Biochemist: A helical tyrosine, with a lysine one turn away, marks this site on the cell shape-determining protein MreB, a bacterial relative of actin.

The target sequence is: MIKWLFKRLGGIWGNEVAVDLGTAQTLIYVKGQGIVLREPSVVAVDERTGEPLAVGIEAKEMLGKTPKGIIAKRPMKDGVIADFELVQEMLYIFLKRVLKKSLIIRPKVLVAVPSGITEVEKRAVRDSAENAGAREVLLVAEPIAAAVGIGLPIEKPTGNMIVDIGGGTTEIAVIALSGIVTNTSIRVAGDEMDEAIVNYVKRKYGLIIGEQTAERVKIEIGNVFPQLEERKMEVRGIDLAGRPKTIELSSKEVREALREPVMQIIEAIKKALEATPPELASDIIDRGVYLSGGGALLKGLDALIREETNLPVKVVDNPQECVALGAGRILEDLERYEKVILKPQHRHTFLR

The starting minibinder, 91 residues long, is: MSEEEFDPAEFVEEVLELAREYLADGPMDPEREEALANVLWILSSYPEYAALYRKIRRGNLGKREKRAAIKRFLLKIDAEGLMRVGEELAQ

This is the structural model for those sequences.
């Protein structure tokens, strides 16, 4: 009978994964193994038919080759699904990659989702994951997952503030008692910082550069806190007449370019603290702010936030992995974290 | 149970029985229906079935359309193909 099929092939029953479906990257944590997949959230499609041809790194490499009739799409925007069919194709392929040694039983999938996600958007995530092959879908709020990944004691009545600086948005959350007390989102983050560098170089030097070049500049010499020794690098682009041009750009100039987007993030932190109940705000004043996301890697940002807010600031270890690690730790101990998990009202069967 | 031996011929027979049960459109035990879903998941890793499984996964399918896609997949399953899969699973 089919019972032996499940017992024998399901000897690895509980193929369980946690997924961080990020705008820029997707990370998958496999229970018992940790993070095993880190891929760009990109799908290459046939422009005419819309059929997916590649996902992740392979899809991103196709962008670099400029092939006719192939376009890259990002199925996620601002932490939510922008293209339902592409997300489920991408997730299906990623799940098959990480679970092929265990190919017998459809996985249980825990997905990290934005704290402000609507019920319609939650349903889209659940349906997308099920269509990708999940036998069960659990959801957790991204700020909760990040807090667990950092190692914060989210169950306690102590307020913890997390600032997640991503590509397109900065999310600010205060967490206590396994719940999100306040949540603020602004559309200023890494992309706006890169754009600020692009605009600065165009205004000051008449040099047009791409966003990838601006990002490289930000990483190599970007530092938003005043320093005794400034760094320099060559930057190549096209002048306003279309001719190749090279300039030397200083870290001081990059700091000037980044001032406005960085101060907007700092103002959002101040407003989030003002919106926080006084007892929890007192905890945050004592314990400080935790910076996560790729934007947390901007040099000097922690120091500048400390100066402007008078709050302690800590850049978390592995800022780009906190959500995936936290979602994975929640998956490793579902009994402990039962209260943070959104359970489906009814389990529906895939074949009906 | 590690003592139970996987038998490819029994695998083939049981999968075909699950497929016939679904195709008959009668009530199906939820446990047997989940078993069939797992089998389709396994088969989707093989080139001859991948496109059929993708059609089941397409968004915007109504219930009737999804059932039709599943039935089309099941009608393409045969004992010979399942035996090849079963023999690989036994290794």
């Amino acid at each position: 009978m089919i019972k032996w099929l499940f017992k024998r092939l399901g000897g690895i029953w509980g193929n369980e994964v946690a997924v961080d479906l990020g705008t820029a990257q997707t990370l998958i944590y496999v229970k018992g193994q940790g993070i095993v997949l880190r891929e760009p959230s990109v799908v290459a499609v046939d422009e005419r038919t819309g059929e997916p041809l590649a996902v992740g790194i392979e899809a991103k490499e196709m962008l670099g080759k400029t092939p006719k009739g192939i376009i890259a799409k990002r199925p996620m925007k601002d932490g939510v699904i922008a293209d339902f069919e592409l997300v489920q194709e991408m997730l299906y392929i990623f799940l098959k990659r990480v679970l092929k040694k265990s190919l017998i039983i459809r996985p249980k999938v825990l997905v990290a989702v934005p704290s402000g996600i609507t019920e319609v958007e939650k349903r889209a995530v659940r349906d997308s994951a099920e269509n990708a092959g999940a036998r069960e879908v659990l959801l957790v709020a991204e700020p909760i997952a990040a807090a667990v990944g950092i190692g914060l004691p989210i169950e306690k009545p102590t307020g913890n503030m997390i600032v997640d600086i991503g590509g397109g948005t900065t999310e600010i959350a205060v967490i206590a008692l396994s719940g999100i007390v306040t949540n603020t989102s602004i559309r200023v983050a890494g992309d706006e910082m890169d754009e600020a560098i692009v605009n600065y170089v165009k205004r000051k030097y008449g040099l047009i550069i791409g966003e990838q070049t601006a990002e490289r500049v930000k990483i190599e010499i970007g530092n938003v806190f005043p320093q005794l020794e400034e760094r320099k690098m060559e930057v190549r682009g096209i002048d306003l007449a279309g001719r190749p041009k090279t300039i030397e750009l200083s870290s001081k100039e990059v700091r000037e370019a980044l001032r406005e987007p960085v101060m907007q993030i700092i103002e959002a932190i101040k407003k989030a603290l003002e919106a926080t109940p006084p007892e929890l705000a007192s905890d945050i004043i004592d314990r400080g702010v935790y910076l996560s996301g790729g934007g947390a890697l901007l040099k000097g940002l922690d120091a500048l936030i400390r100066e402007e807010t008078n709050l302690p600031v800590k850049v978390v270890d592995n800022p780009q992995e906190c959500v995936a690690l936290g979602a994975g730790r929640i998956l490793e101990d579902l009994e402990r974290y039962e209260k943070v998990i959104l359970k489906p009202q009814h389990r529906h069967t895939f074949l009906r | 149970m590690s003592e139970e031996e996987f038998d490819p011929a029994e695998f083939v027979e049981e999968v075909l029985e699950l497929a016939r049960e679904y195709l008959a459109d009668g009530p199906m035990d939820p446990e047997r229906e989940e078993a069939l879903a797992n089998v389709l998941w396994i088969l989707s890793s093989y080139p001859e079935y991948a496109a059929l499984y993708r059609k089941i996964r397409r968004g915007n399918l109504g219930k009737r359309e999804k059932r039709a896609a599943i039935k089309r997949f099941l009608l393409k399953i045969d004992a010979e193909g399942l035996m090849r899969v079963g023999e690989e699973l036994a290794q």

How do they meet?

Structural biologist: The binder's second and third helices meet that tyrosine, Tyr92. Its second helix also contacts the target's Lys96, the loop around Arg106 and the tail around Leu351. All structures and outcomes here are predictions, untested by experiment. Each variant is compared with the template, the best design so far.

Biochemist: What happens with binder Ile42 to Thr, in the second helix?

Structural biologist: The isoleucine rests against target Ile104. The variant is predicted to bind more tightly and becomes the template. Threonine hydrogen-bonds to the backbone of target Leu103, so a small polar side chain may suit this loop edge.

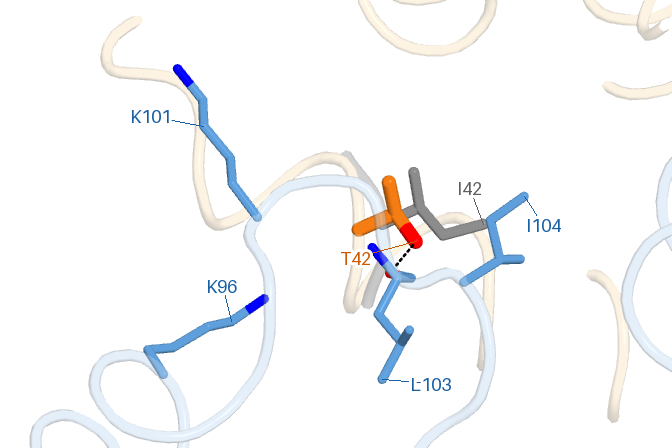
Binder Ile42 to Thr, with the old side chain gray, the new one orange and target residues, including Leu103 and Ile104, blue. Here and below, any dashes link polar atoms that lie close in one sampled model; only those that persist from model to model count as bonds in the text.

Biochemist: And its neighbor, Trp41 to Thr?

Structural biologist: The tryptophan lies among target Tyr92, Lys96, Arg106, Pro107 and Gly133, its backbone hydrogen-bonded to Lys96. This variant ranks far lower, with no reliable placement on the target. Threonine is probably too small to fill the ring's space.

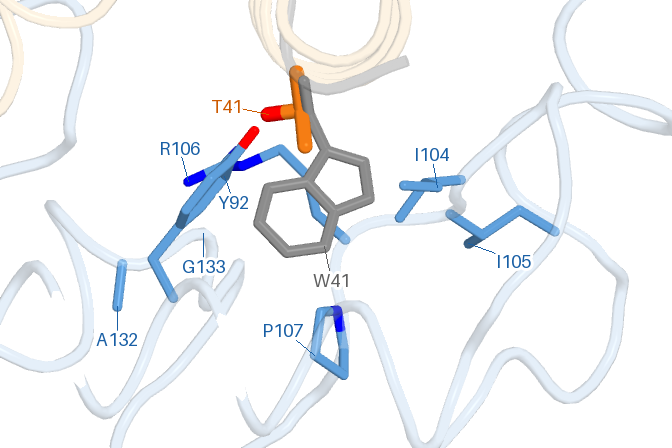
Binder Trp41 to Thr, beside target Tyr92, Arg106 and Pro107.

Biochemist: What about Lys63 to Gly, in a binder loop?

Structural biologist: The lysine only grazes target Arg352. Predicted binding is about the same, so the template stays. Glycine makes no lasting contact. Binder Thr42 also trades its hydrogen bond for contact with target Ile104, suggesting that this bond is dispensable.

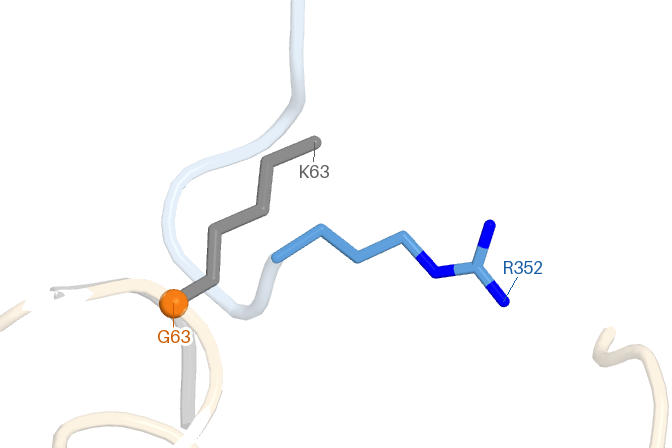
Binder Lys63 to Gly, near target Arg352.

Biochemist: Back in the second helix, how does Asn38 to Arg fare?

Structural biologist: The asparagine touches target Ile104 and Ile105 and hydrogen-bonds to the Arg106 backbone. The change is predicted to destabilize the complex greatly, and no convincing bound arrangement emerges. A long, positive side chain may fit poorly so close to the target's backbone and its arginine.

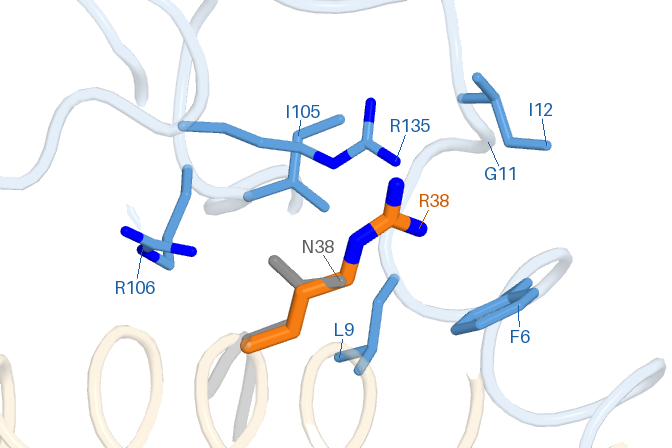
Binder Asn38 to Arg, with target Ile105, Arg106 and Arg135.

Biochemist: Suppose binder Asn38 goes to Asp, with Thr42 back to Ile?

Structural biologist: In the template, both hydrogen-bond to the target's backbone, at Arg106 and Leu103 respectively. The pair ranks about level and is not kept. Asp38 preserves the backbone bond and adds a salt bridge to target Arg106, while Ile42 returns to target Ile104. Aspartate might offset the loss of threonine, but its effect is not isolated.

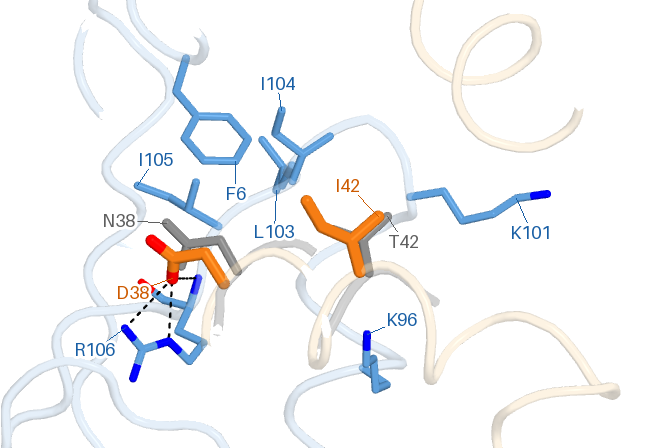
Binder Asn38 to Asp and Thr42 to Ile, along target Leu103 through Arg106.

Biochemist: What comes of binder Glu4 to Tyr, Ala9 to Glu and Gly59 to Leu?

Structural biologist: Glu4, in the opening loop, and Ala9, in the first helix, have no regular partners. Gly59, in a later loop, hydrogen-bonds through its backbone to target Glu85. Together the changes are predicted to stabilize the complex, and all enter the template.

Tyr4 meets target Trp4, Leu59 meets target Phe84 and Glu85, and Glu9 stays free. Binder Phe6, Phe11 and Thr42 gain contact with target Ile104, while Thr42 loses its hydrogen bond. Extra nonpolar burial may explain the gain, though no single change can be credited.

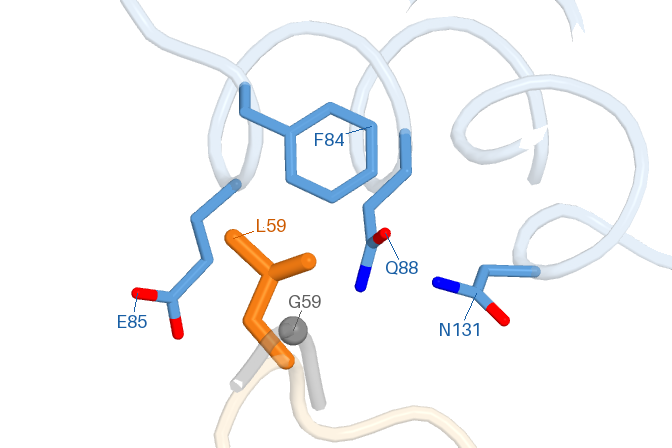
Binder Gly59 to Leu, beside target Phe84 and Glu85.

Biochemist: How about binder Phe6 to Leu with Arg54 to Lys?

Structural biologist: Phe6, in the opening loop, leans on target Ile104, and Arg54, in the third helix, hydrogen-bonds to the backbone of target Gly50. The variant is predicted to bind more weakly. Lys54 forms a salt bridge with target Glu51, but Leu6 has no stable contact, and binder Phe11 and Thr42 also leave Ile104. The lost packing may outweigh the new charge pair.

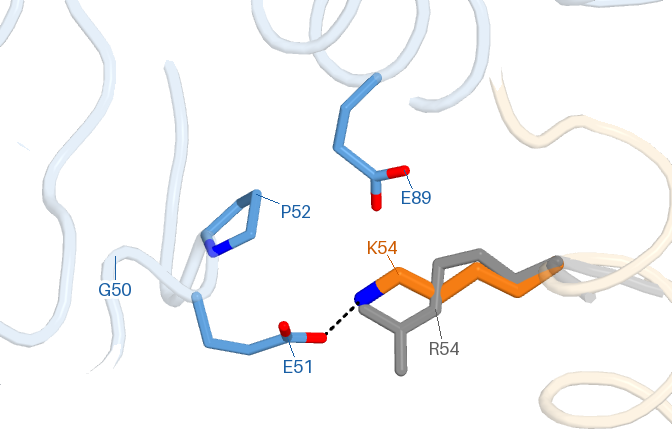
Binder Arg54 to Lys, near target Gly50, Glu51 and Glu89.

Biochemist: What does binder Trp41 to Glu do?

Structural biologist: The ring still sits between target Tyr92 and the Arg106 loop. Predicted binding is far weaker, and the binder has no dependable position. Despite the positive residues nearby, a negative charge apparently cannot replace a broad aromatic surface.

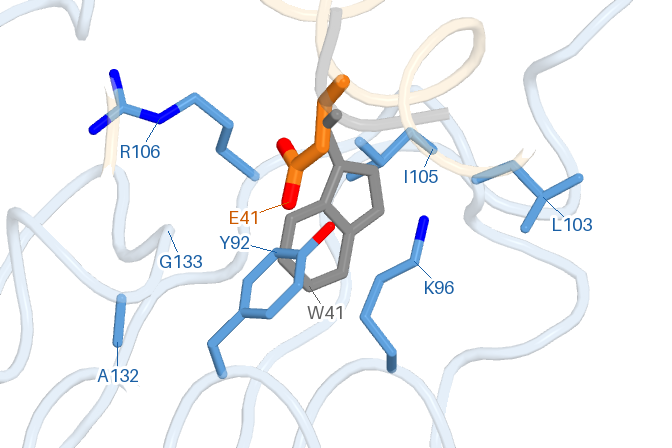
Binder Trp41 to Glu, among target Tyr92, Lys96 and Arg106.

Biochemist: And Glu10 to Ala, in the binder's first helix?

Structural biologist: That glutamate has no persistent target contact in the template. The variant ranks lower. Alanine has none either, and binder Phe6 and Phe11 lose touch with target Ile104. The effect may be indirect, since contacts at position 10 do not explain it.

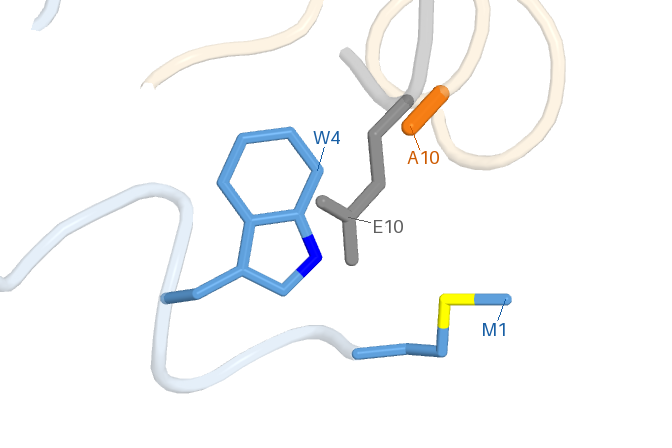
Binder Glu10 to Ala, with target Met1 and Trp4.

Biochemist: What follows from binder Ser44 to Gly with Ile56 to Val?

Structural biologist: Ser44, in the second helix, hydrogen-bonds to target Tyr92 and Lys96, while Ile56, in the third, touches target Phe350. The variant is predicted to bind more tightly and becomes the template.

Gly44 merely brushes Tyr92, and Val56 keeps Phe350. Binder Arg54 gains target Pro52, and binder Arg57 now bonds to target Gln88 by side chain instead of backbone. Smaller residues may let the helices settle differently, but their contributions cannot be separated. Binder Phe6 and Phe11 leave target Ile104 here too, so that loss need not be costly.

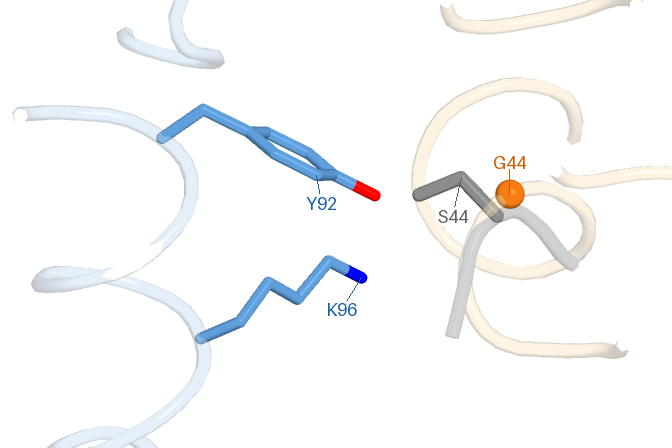
Binder Ser44 to Gly, beside target Tyr92 and Lys96.

Biochemist: What about binder Ala37 to Ile, Thr42 to Val and Leu61 to Gly?

Structural biologist: In the second helix, Ala37 fits against target Arg106 and Leu351, and Thr42 against Ile104. From a loop, Leu61 contacts target Asp127, Glu130, Asn131 and Phe350. This combination ranks far lower.

Val42 keeps Ile104, but Ile37 retains only Arg106, and Gly61 loses its partners. Binder Tyr22 lets go of target Leu351, and binder Glu33 loses its salt bridge to target Arg352. Crowding at 37, the missing leucine or both may loosen the target's tail.

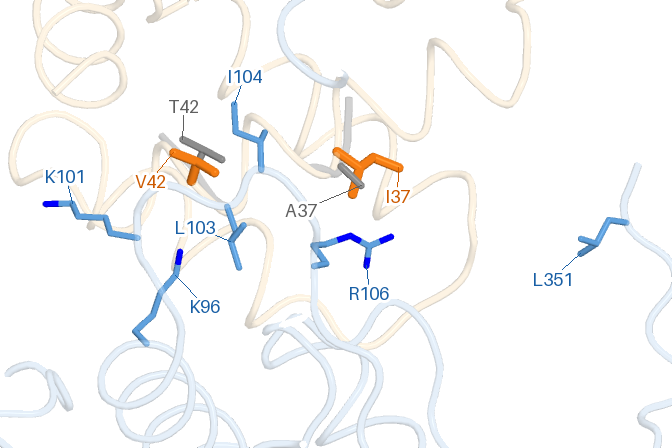
Binder Thr42 to Val and Ala37 to Ile, with target Ile104, Arg106 and Leu351.

Biochemist: And binder Phe11 to Tyr, Arg54 to Asn and Leu61 to Thr?

Structural biologist: Phe11, in the first helix, touches target Trp4. Arg54 lies against target Pro52 and Glu89, and Leu61 spans the target's Asn131 helix and Phe350. The changes are predicted to destabilize the complex. Tyr11 keeps Trp4, but Asn54 only skims target Tyr92 and Thr61 disengages. Binder Arg57 also loses target Gln88 and Asn131. The shorter side chains at 54 and 61 plausibly lack the reach.

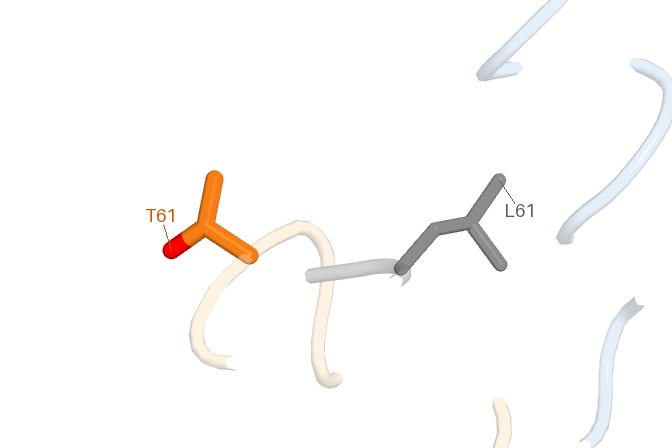
Binder Leu61 to Thr, with the old binder overlaid on the new pose and no target residue close enough to draw.

Biochemist: How does binder Glu3 to Pro with Leu40 to Phe turn out?

Structural biologist: Glu3, in the opening loop, has no settled partner, and Leu40, in the second helix, just reaches target Phe350 and Leu351. The variant is predicted to bind more weakly. Pro3 remains free and Phe40 packs against both tail residues, but binder Tyr22 loses its packing on Leu351. The larger ring may disturb an existing fit, although proline could also contribute.

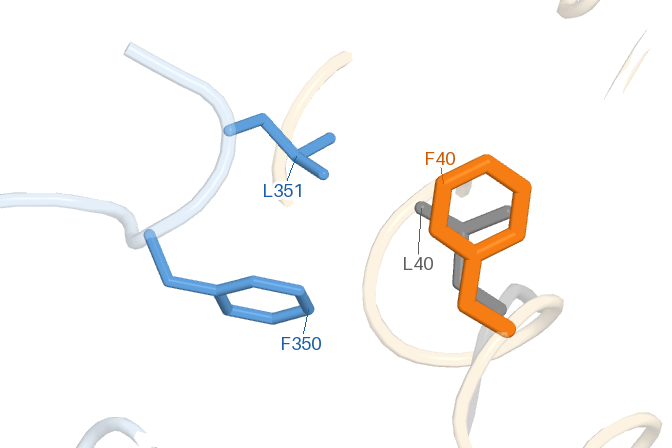
Binder Leu40 to Phe, beside target Phe350 and Leu351.

Biochemist: Which design comes out best overall?

Structural biologist: The one carrying Glu4 to Tyr, Ala9 to Glu, Ile42 to Thr, Ser44 to Gly, Ile56 to Val and Gly59 to Leu. It ranks far higher than the start, with a confidently predicted interface.

Its sequence is: MSEYEFDPEEFVEEVLELAREYLADGPMDPEREEALANVLWTLGSYPEYAALYRKVRRLNLGKREKRAAIKRFLLKIDAEGLMRVGEELAQ

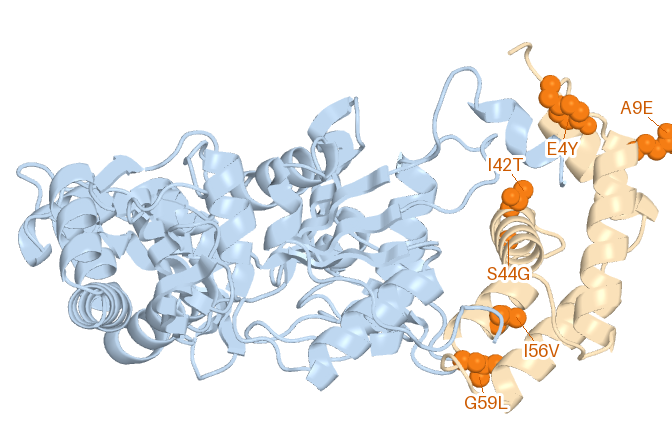
The final complex, with the target pale blue, the binder pale orange and side chains that differ from the start as orange spheres.

Biochemist: So what does this target want from a binder?

Structural biologist: The predictions most clearly favor tryptophan at binder position 41, between target Tyr92 and the Arg106 loop. Along that loop they favor compact polar residues: asparagine or perhaps aspartate at 38, and threonine at 42.

In the final model, binder Tyr22, Glu33, Ala37 and Val56 hold the target's tail, binder Arg57 pairs with target Glu89, and binder aromatics at 4, 6 and 11 gather at target Trp4. Combined changes suggest, less certainly, keeping Arg54 and Leu61 long and positions 37, 44 and 56 small.

The predictions argue against a small or acidic replacement at 41, arginine at 38, alanine at 10 and, tentatively, extra bulk at 37 or 40, where the binder already meets the target's tail.